The target was a HEAT repeat domain-containing protein from Planctomycetia: MAAPAWSLETLIHTLFTGEKLPGETSDAPPWPLAWDDEYRRSTVISHIDQDYGELPQAIDALRRFAESGDVPEARMRCVELLGVKSQVKPLIEQLLEDEEPELRLYAIEYLLVNEPERFAELDQRFRDDEDFQIQDVLAIFKRGEPIPLYCYAMPEK

The starting design was an 88-residue minibinder: MERVRRFIDGVFEEVDRFLRGLEVLADRGDPEEFDGLKDLLFMRYKRAERSLQYMLIREEVEEAEEIEEFMAREQEELKRTVEEIARR

The site ran across several target helices and nearby loops. It mixed acidic residues (Glu38, Glu73, Glu80, Glu102, Glu109, Asp136) with nonpolar surfaces around Tyr39, Met76, Leu105 and Ile140. The binder's second helix made most of the contacts, while its first lay beside the target loop containing Pro30 and Trp31. All structures and outcomes here were computed, not measured. Each mutant was compared with the parent sequence, meaning the best design up to that point.

The thing to know about Met43 to Leu with Tyr54 to Thr is that the pair greatly weakened the predicted interaction. In the parent sequence, Met43 lay against target Arg77 and Glu80, while Tyr54 nestled among target residues including Leu105, Val137 and Ile140 and hydrogen-bonded to Glu109. The mutant could not be placed reliably. Threonine was probably too short to fill the ring's space, but neither replacement was tested alone.

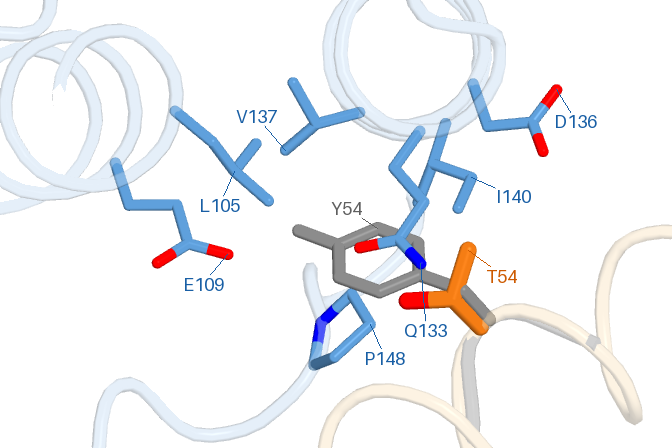
Tyr54 to Thr, overlaid on the parent pose near target Leu105, Glu109 and Ile140, with the old side chain gray, the new one orange and target residues blue. Each close-up shows one of several predicted models, with close polar atoms joined by dashes; the discussion ignores those that don't recur across predictions.

Arg50 to Glu likely made a much looser binder than the parent sequence, according to the prediction. Arg50 had touched target Leu105 and formed a salt bridge with Glu109. No dependable complex emerged, but reversing the charge presumably turned that attraction into repulsion.

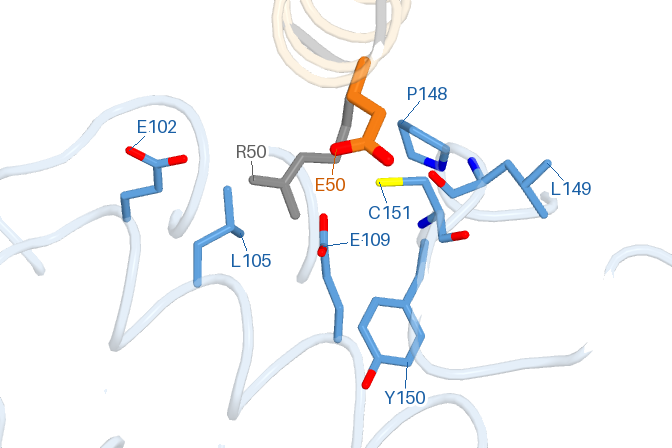
Arg50 to Glu, overlaid on the parent pose near target Glu102, Leu105 and Glu109.

With Met43 to Phe, the parent sequence was far outperformed in predicted binding. The ring kept methionine's contacts with target Arg77 and Glu80 and added Glu73, Met76 and Tyr150. A broad, rigid side chain apparently covered this surface better, since even charged residues offer nonpolar stems to lean on. Binder Arg17 and Ile57 also gained contacts, and Phe43 was carried forward.

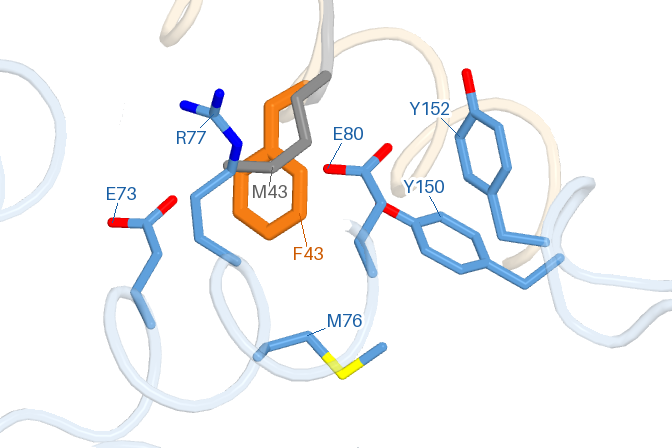
Met43 to Phe among target Glu73, Met76, Arg77, Glu80 and Tyr150.

The Asp39 to His form was predicted to grip the target much less tightly. Asp39 had hydrogen-bonded to target Ser46 and Gln50 and paired with Arg77. Histidine held on to Ser46 alone, suggesting that a negative charge mattered beside that arginine. The salt bridge from binder Arg50 to target Glu102 also disappeared.

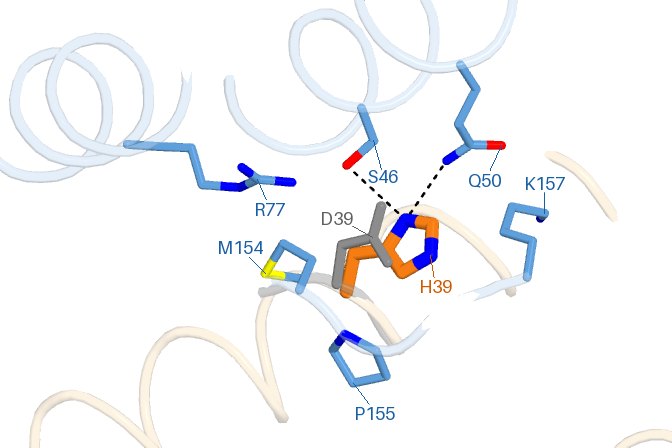
Asp39 to His near target Ser46, Gln50 and Arg77.

For Phe18 to Tyr, the predicted outcome was a loss of affinity. This first-helix residue had only grazed target Pro32, and tyrosine made no consistent contact, although binder Arg28 gained a hydrogen bond to the backbone of target Asp27. These contacts did not explain the loss.

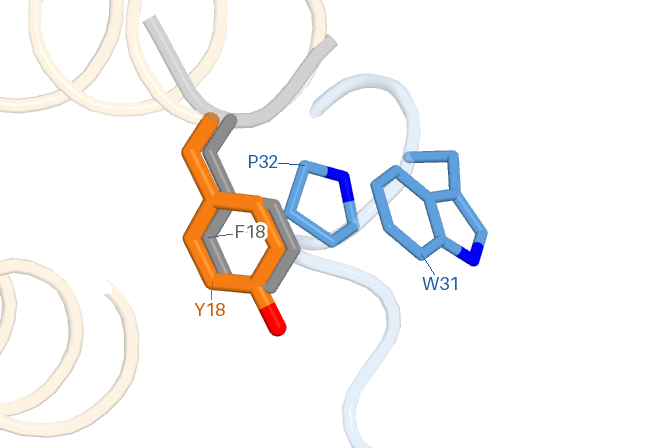
Phe18 to Tyr near target Trp31 and Pro32.

The main point about Gly21 to Val with Asp39 to His is that they sharply weakened the modelled interaction. Gly21 had only brushed target Trp31, whereas valine rested against both Pro29 and Trp31. His39, however, gave up aspartate's hydrogen bonds and salt bridge, merely touching target Ser46. Since His39 had already fared badly alone, it was probably enough to account for the result.

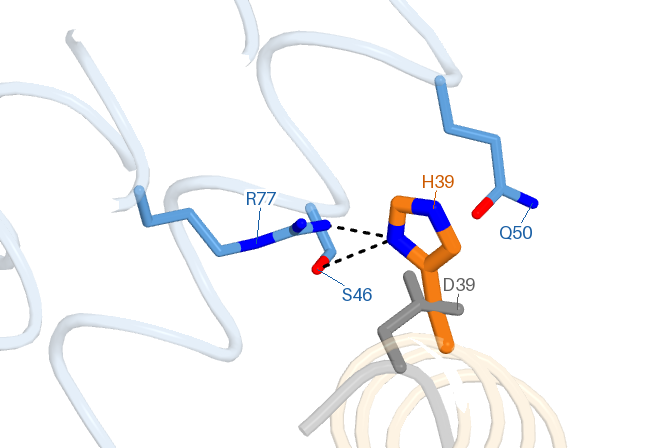
Asp39 to His in the double mutant, with target Ser46, Gln50 and Arg77.

Arg44 to Val was expected to make the binder far looser than the parent sequence. Arg44 had formed salt bridges with target Glu38 and Glu73. The mutant's placement was uncertain, but a short, uncharged valine presumably could replace neither.

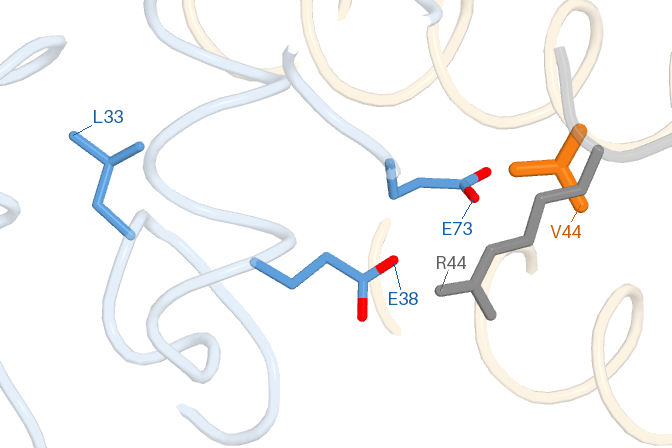
Arg44 to Val near target Leu33, Glu38 and Glu73.

Once Arg58 to Lys was made, the parent sequence remained by far the better predicted binder. Arg58 had paired with target Asp136, and the mutant yielded no trustworthy arrangement. Lysine preserved the charge, so arginine's longer reach and forked hydrogen-bonding tip may have been what counted.

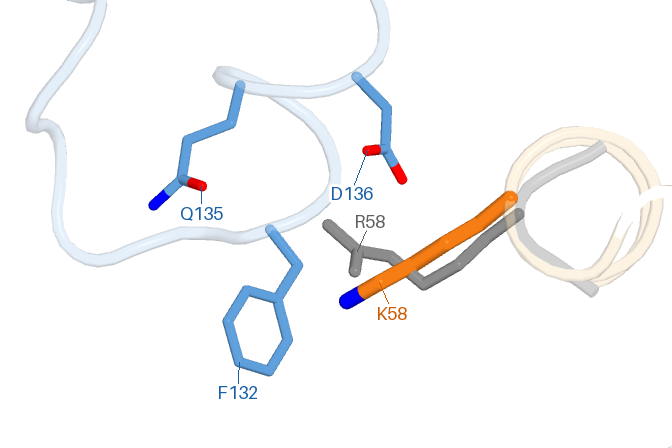
Arg58 to Lys, overlaid on the parent pose near target Phe132 and Asp136.

The Lys46 to Arg form gripped the target more tightly in the prediction. Lysine had touched target Cys151 and hydrogen-bonded to Tyr152. Arginine lay against Tyr152 and formed a salt bridge with target Glu80, which seemingly outweighed its closeness to the target's positive Arg77. Arg46 joined Phe43 in the parent sequence.

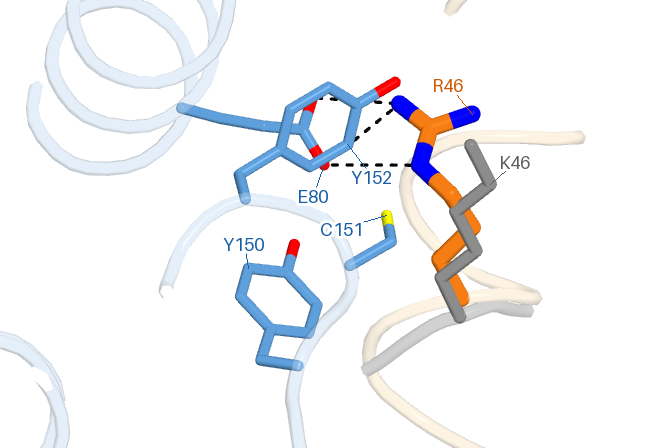
Lys46 to Arg near target Glu80, Cys151 and Tyr152.

For Arg47 to His with Arg58 to Leu, the predicted outcome was a large loss of affinity. Position 47 traded salt bridges with target Glu73 and Glu102 for a hydrogen bond to Glu80. Leu58 touched target Asp136 and Ile140 but could not pair with the acid as arginine had. Both replacements removed positive charge facing an acidic surface, and either could have contributed.

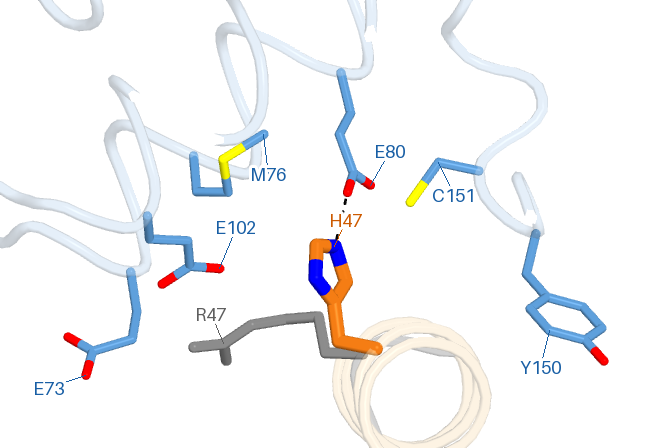
Arg47 to His in the double mutant, with target Glu73, Glu80 and Glu102.

What mattered about Arg44 to Tyr was that it weakened the computed interaction. The salt bridges to target Glu38 and Glu73 vanished, and tyrosine found no lasting partner. Together with the valine mutant, this suggested that the position needed a long, positive side chain and that bulk was not enough.

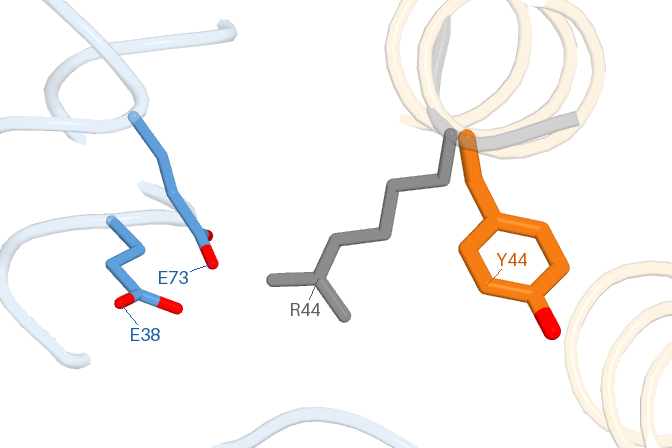
Arg44 to Tyr near target Glu38 and Glu73.

Phe43 to Glu likely produced a much looser binder, as modelled. The ring had covered target Glu73, Met76, Arg77 and Glu80, and no convincing complex formed without it. Glutamate probably both sacrificed that packing and put a negative charge near two target acids.

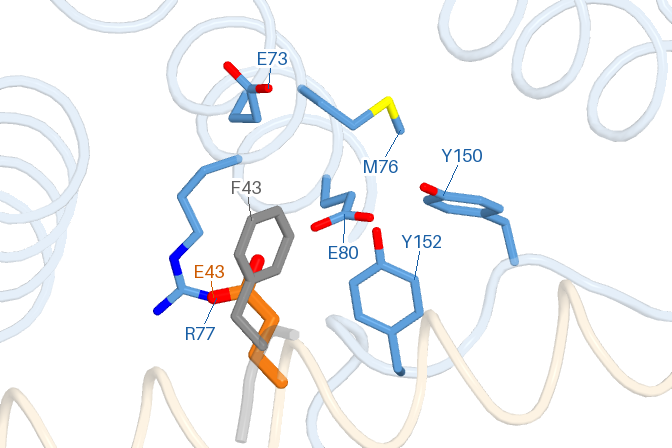
Phe43 to Glu among target Glu73, Met76, Arg77 and Glu80.

With Leu37 to Gln, the parent sequence stayed far ahead in predicted binding. Leucine had sat against target Trp31 and Tyr39. Glutamine touched target Leu33 and Tyr39 and hydrogen-bonded to the latter, while binder Glu33 lost its backbone hydrogen bond to that tyrosine. The new bond apparently did not repay the cost of putting a polar amide in a greasy patch.

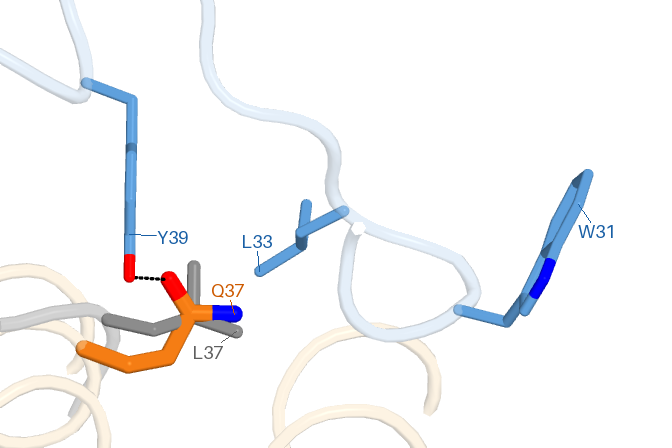
Leu37 to Gln near target Trp31, Leu33 and Tyr39.

The form carrying Glu32 to Gln and Arg58 to Tyr was computed to hold the target much less tightly. Gln32 still touched target Ala5, Trp6 and His47 but lost the backbone hydrogen bond with His47. Tyr58 gave up contact with target Phe132 and met Asp136 without a salt bridge. The effects could not be separated, although position 58 had already looked sensitive.

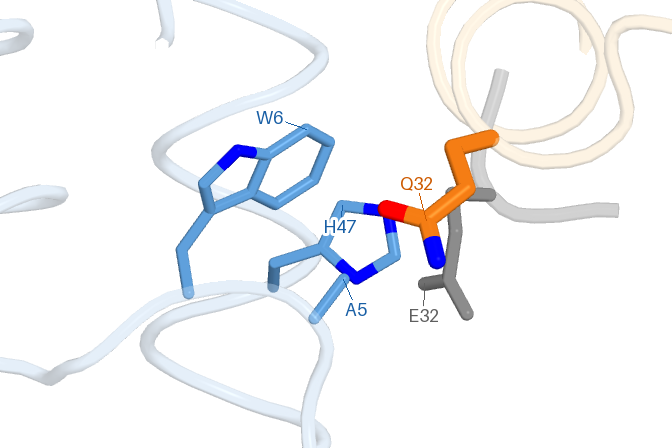
Glu32 to Gln near target Ala5, Trp6 and His47.

For Val24 to Ala, the predicted outcome was essentially no change in affinity. Both side chains reached target Pro30 from the first helix, so valine's extra carbons seemed to add little. The parent sequence kept Val24.

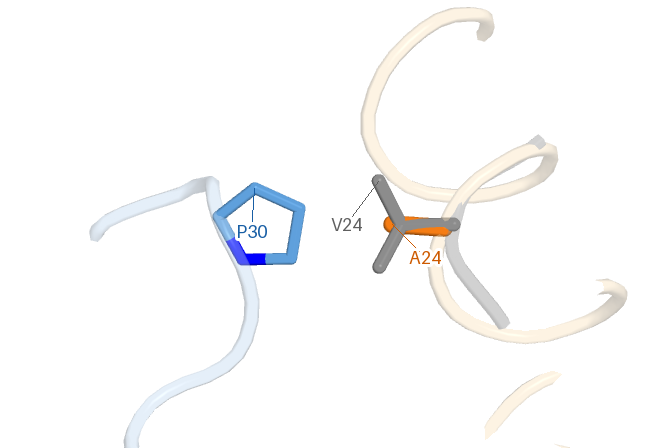
Val24 to Ala beside target Pro30.

The thing to know about Arg47 to His alone is that it greatly weakened the predicted interaction. Histidine touched target Met76 and hydrogen-bonded to Glu102, but arginine's salt bridges to Glu73 and Glu102 were gone, as was the one from binder Arg50 to Glu102. A shorter, mostly neutral ring appeared to be a poor match for this cluster of acids.

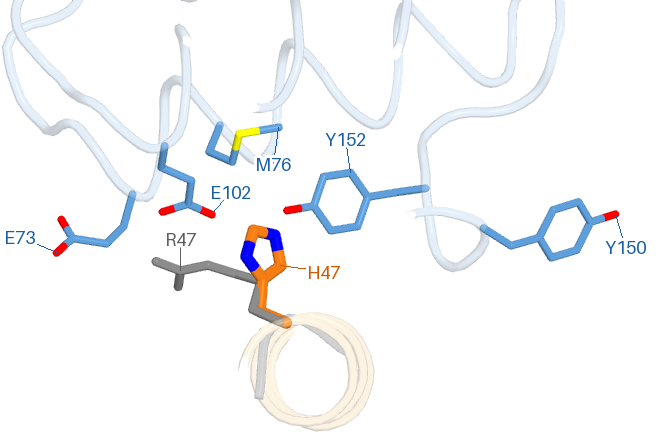
Arg47 to His near target Glu73, Met76 and Glu102.

Asp35 to Phe with Arg50 to His was expected to make a tighter binder than the parent sequence. Asp35 had scarcely reached target Gln50, whereas phenylalanine lay across Ser46, His47 and Gln50. His50 surrendered salt bridges to target Glu102 and Glu109, but hydrogen-bonded to Glu109 and fitted against Leu105, Leu149 and Tyr150. Added packing at either position may have helped, so neither could take sole credit. Both were carried forward.

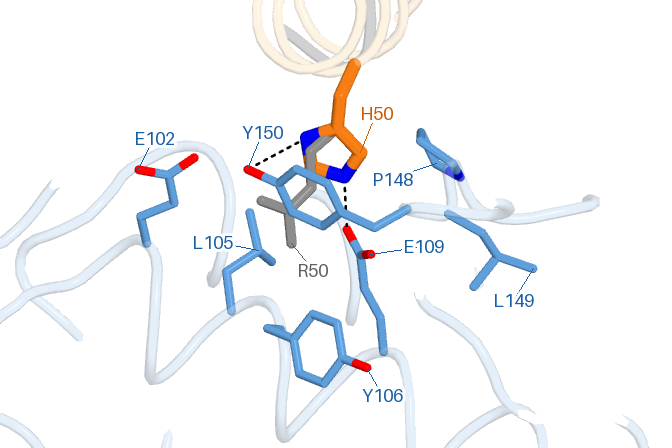
Arg50 to His among target Leu105, Glu109, Leu149 and Tyr150.

After His50 to Met, the parent sequence was still much the better binder in the prediction. Methionine touched the target loop at Pro148, Leu149 and Tyr150 but lost Leu105 and the hydrogen bond to Glu109. Arginine and histidine can both donate a hydrogen bond to that acid, while methionine and glutamate cannot, which plausibly explained the pattern at this position.

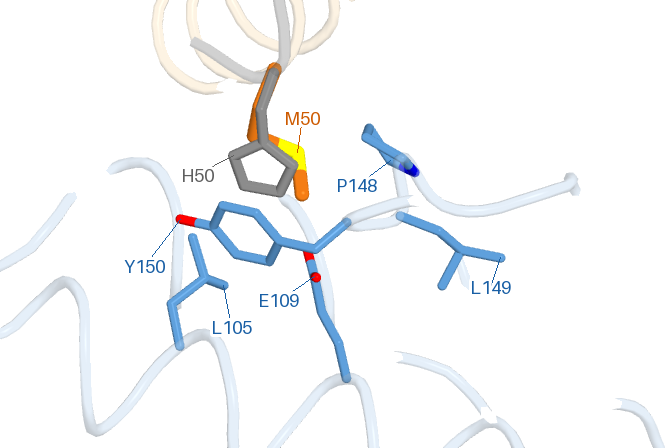
His50 to Met near target Glu109, Pro148, Leu149 and Tyr150.

The best design overall combined Asp35 to Phe, Met43 to Phe, Lys46 to Arg and Arg50 to His. Its predicted binding was far better than that of the start, and its interface was modelled with confidence: MERVRRFIDGVFEEVDRFLRGLEVLADRGDPEEFFGLKDLLFFRYRRAEHSLQYMLIREEVEEAEEIEEFMAREQEELKRTVEEIARR

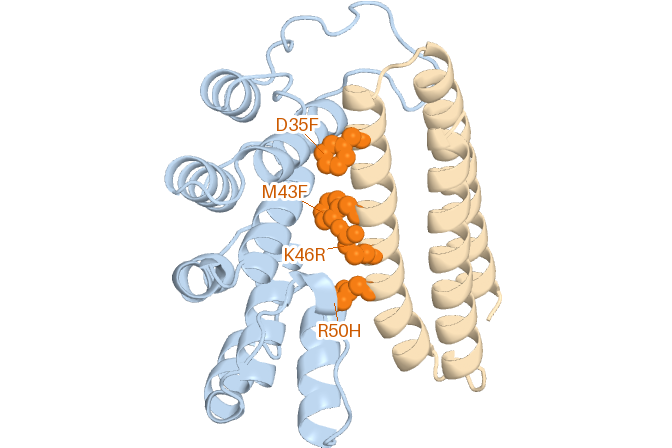
The whole final complex, with the target pale blue, the binder pale orange and the side chains that differ from the start as orange spheres.

The predictions favored a binder whose second helix carried the interface and matched the target's charges. Arginines at binder positions 44, 46, 47 and 58 met target Glu38, Glu80, Glu102 and Asp136, respectively, while binder Asp39 answered target Arg77. Between these pairs, the predictions favored leucine at 37, phenylalanine at 43 and a hydrogen-bond donor at 50 facing target Glu109. Aromatic rings at binder positions 35 and 54 also packed well, though both were tested only in paired replacements. On the first helix, position 24 tolerated a smaller side chain, while 18 did better as phenylalanine than as tyrosine.

The replacements to avoid, by the same predictions, were glutamate at 43 or 50, methionine at 50, a polar amide at 37, histidine at 39, and the removal of arginine at 44, 47 or 58. At position 58, even lysine was a poor substitute.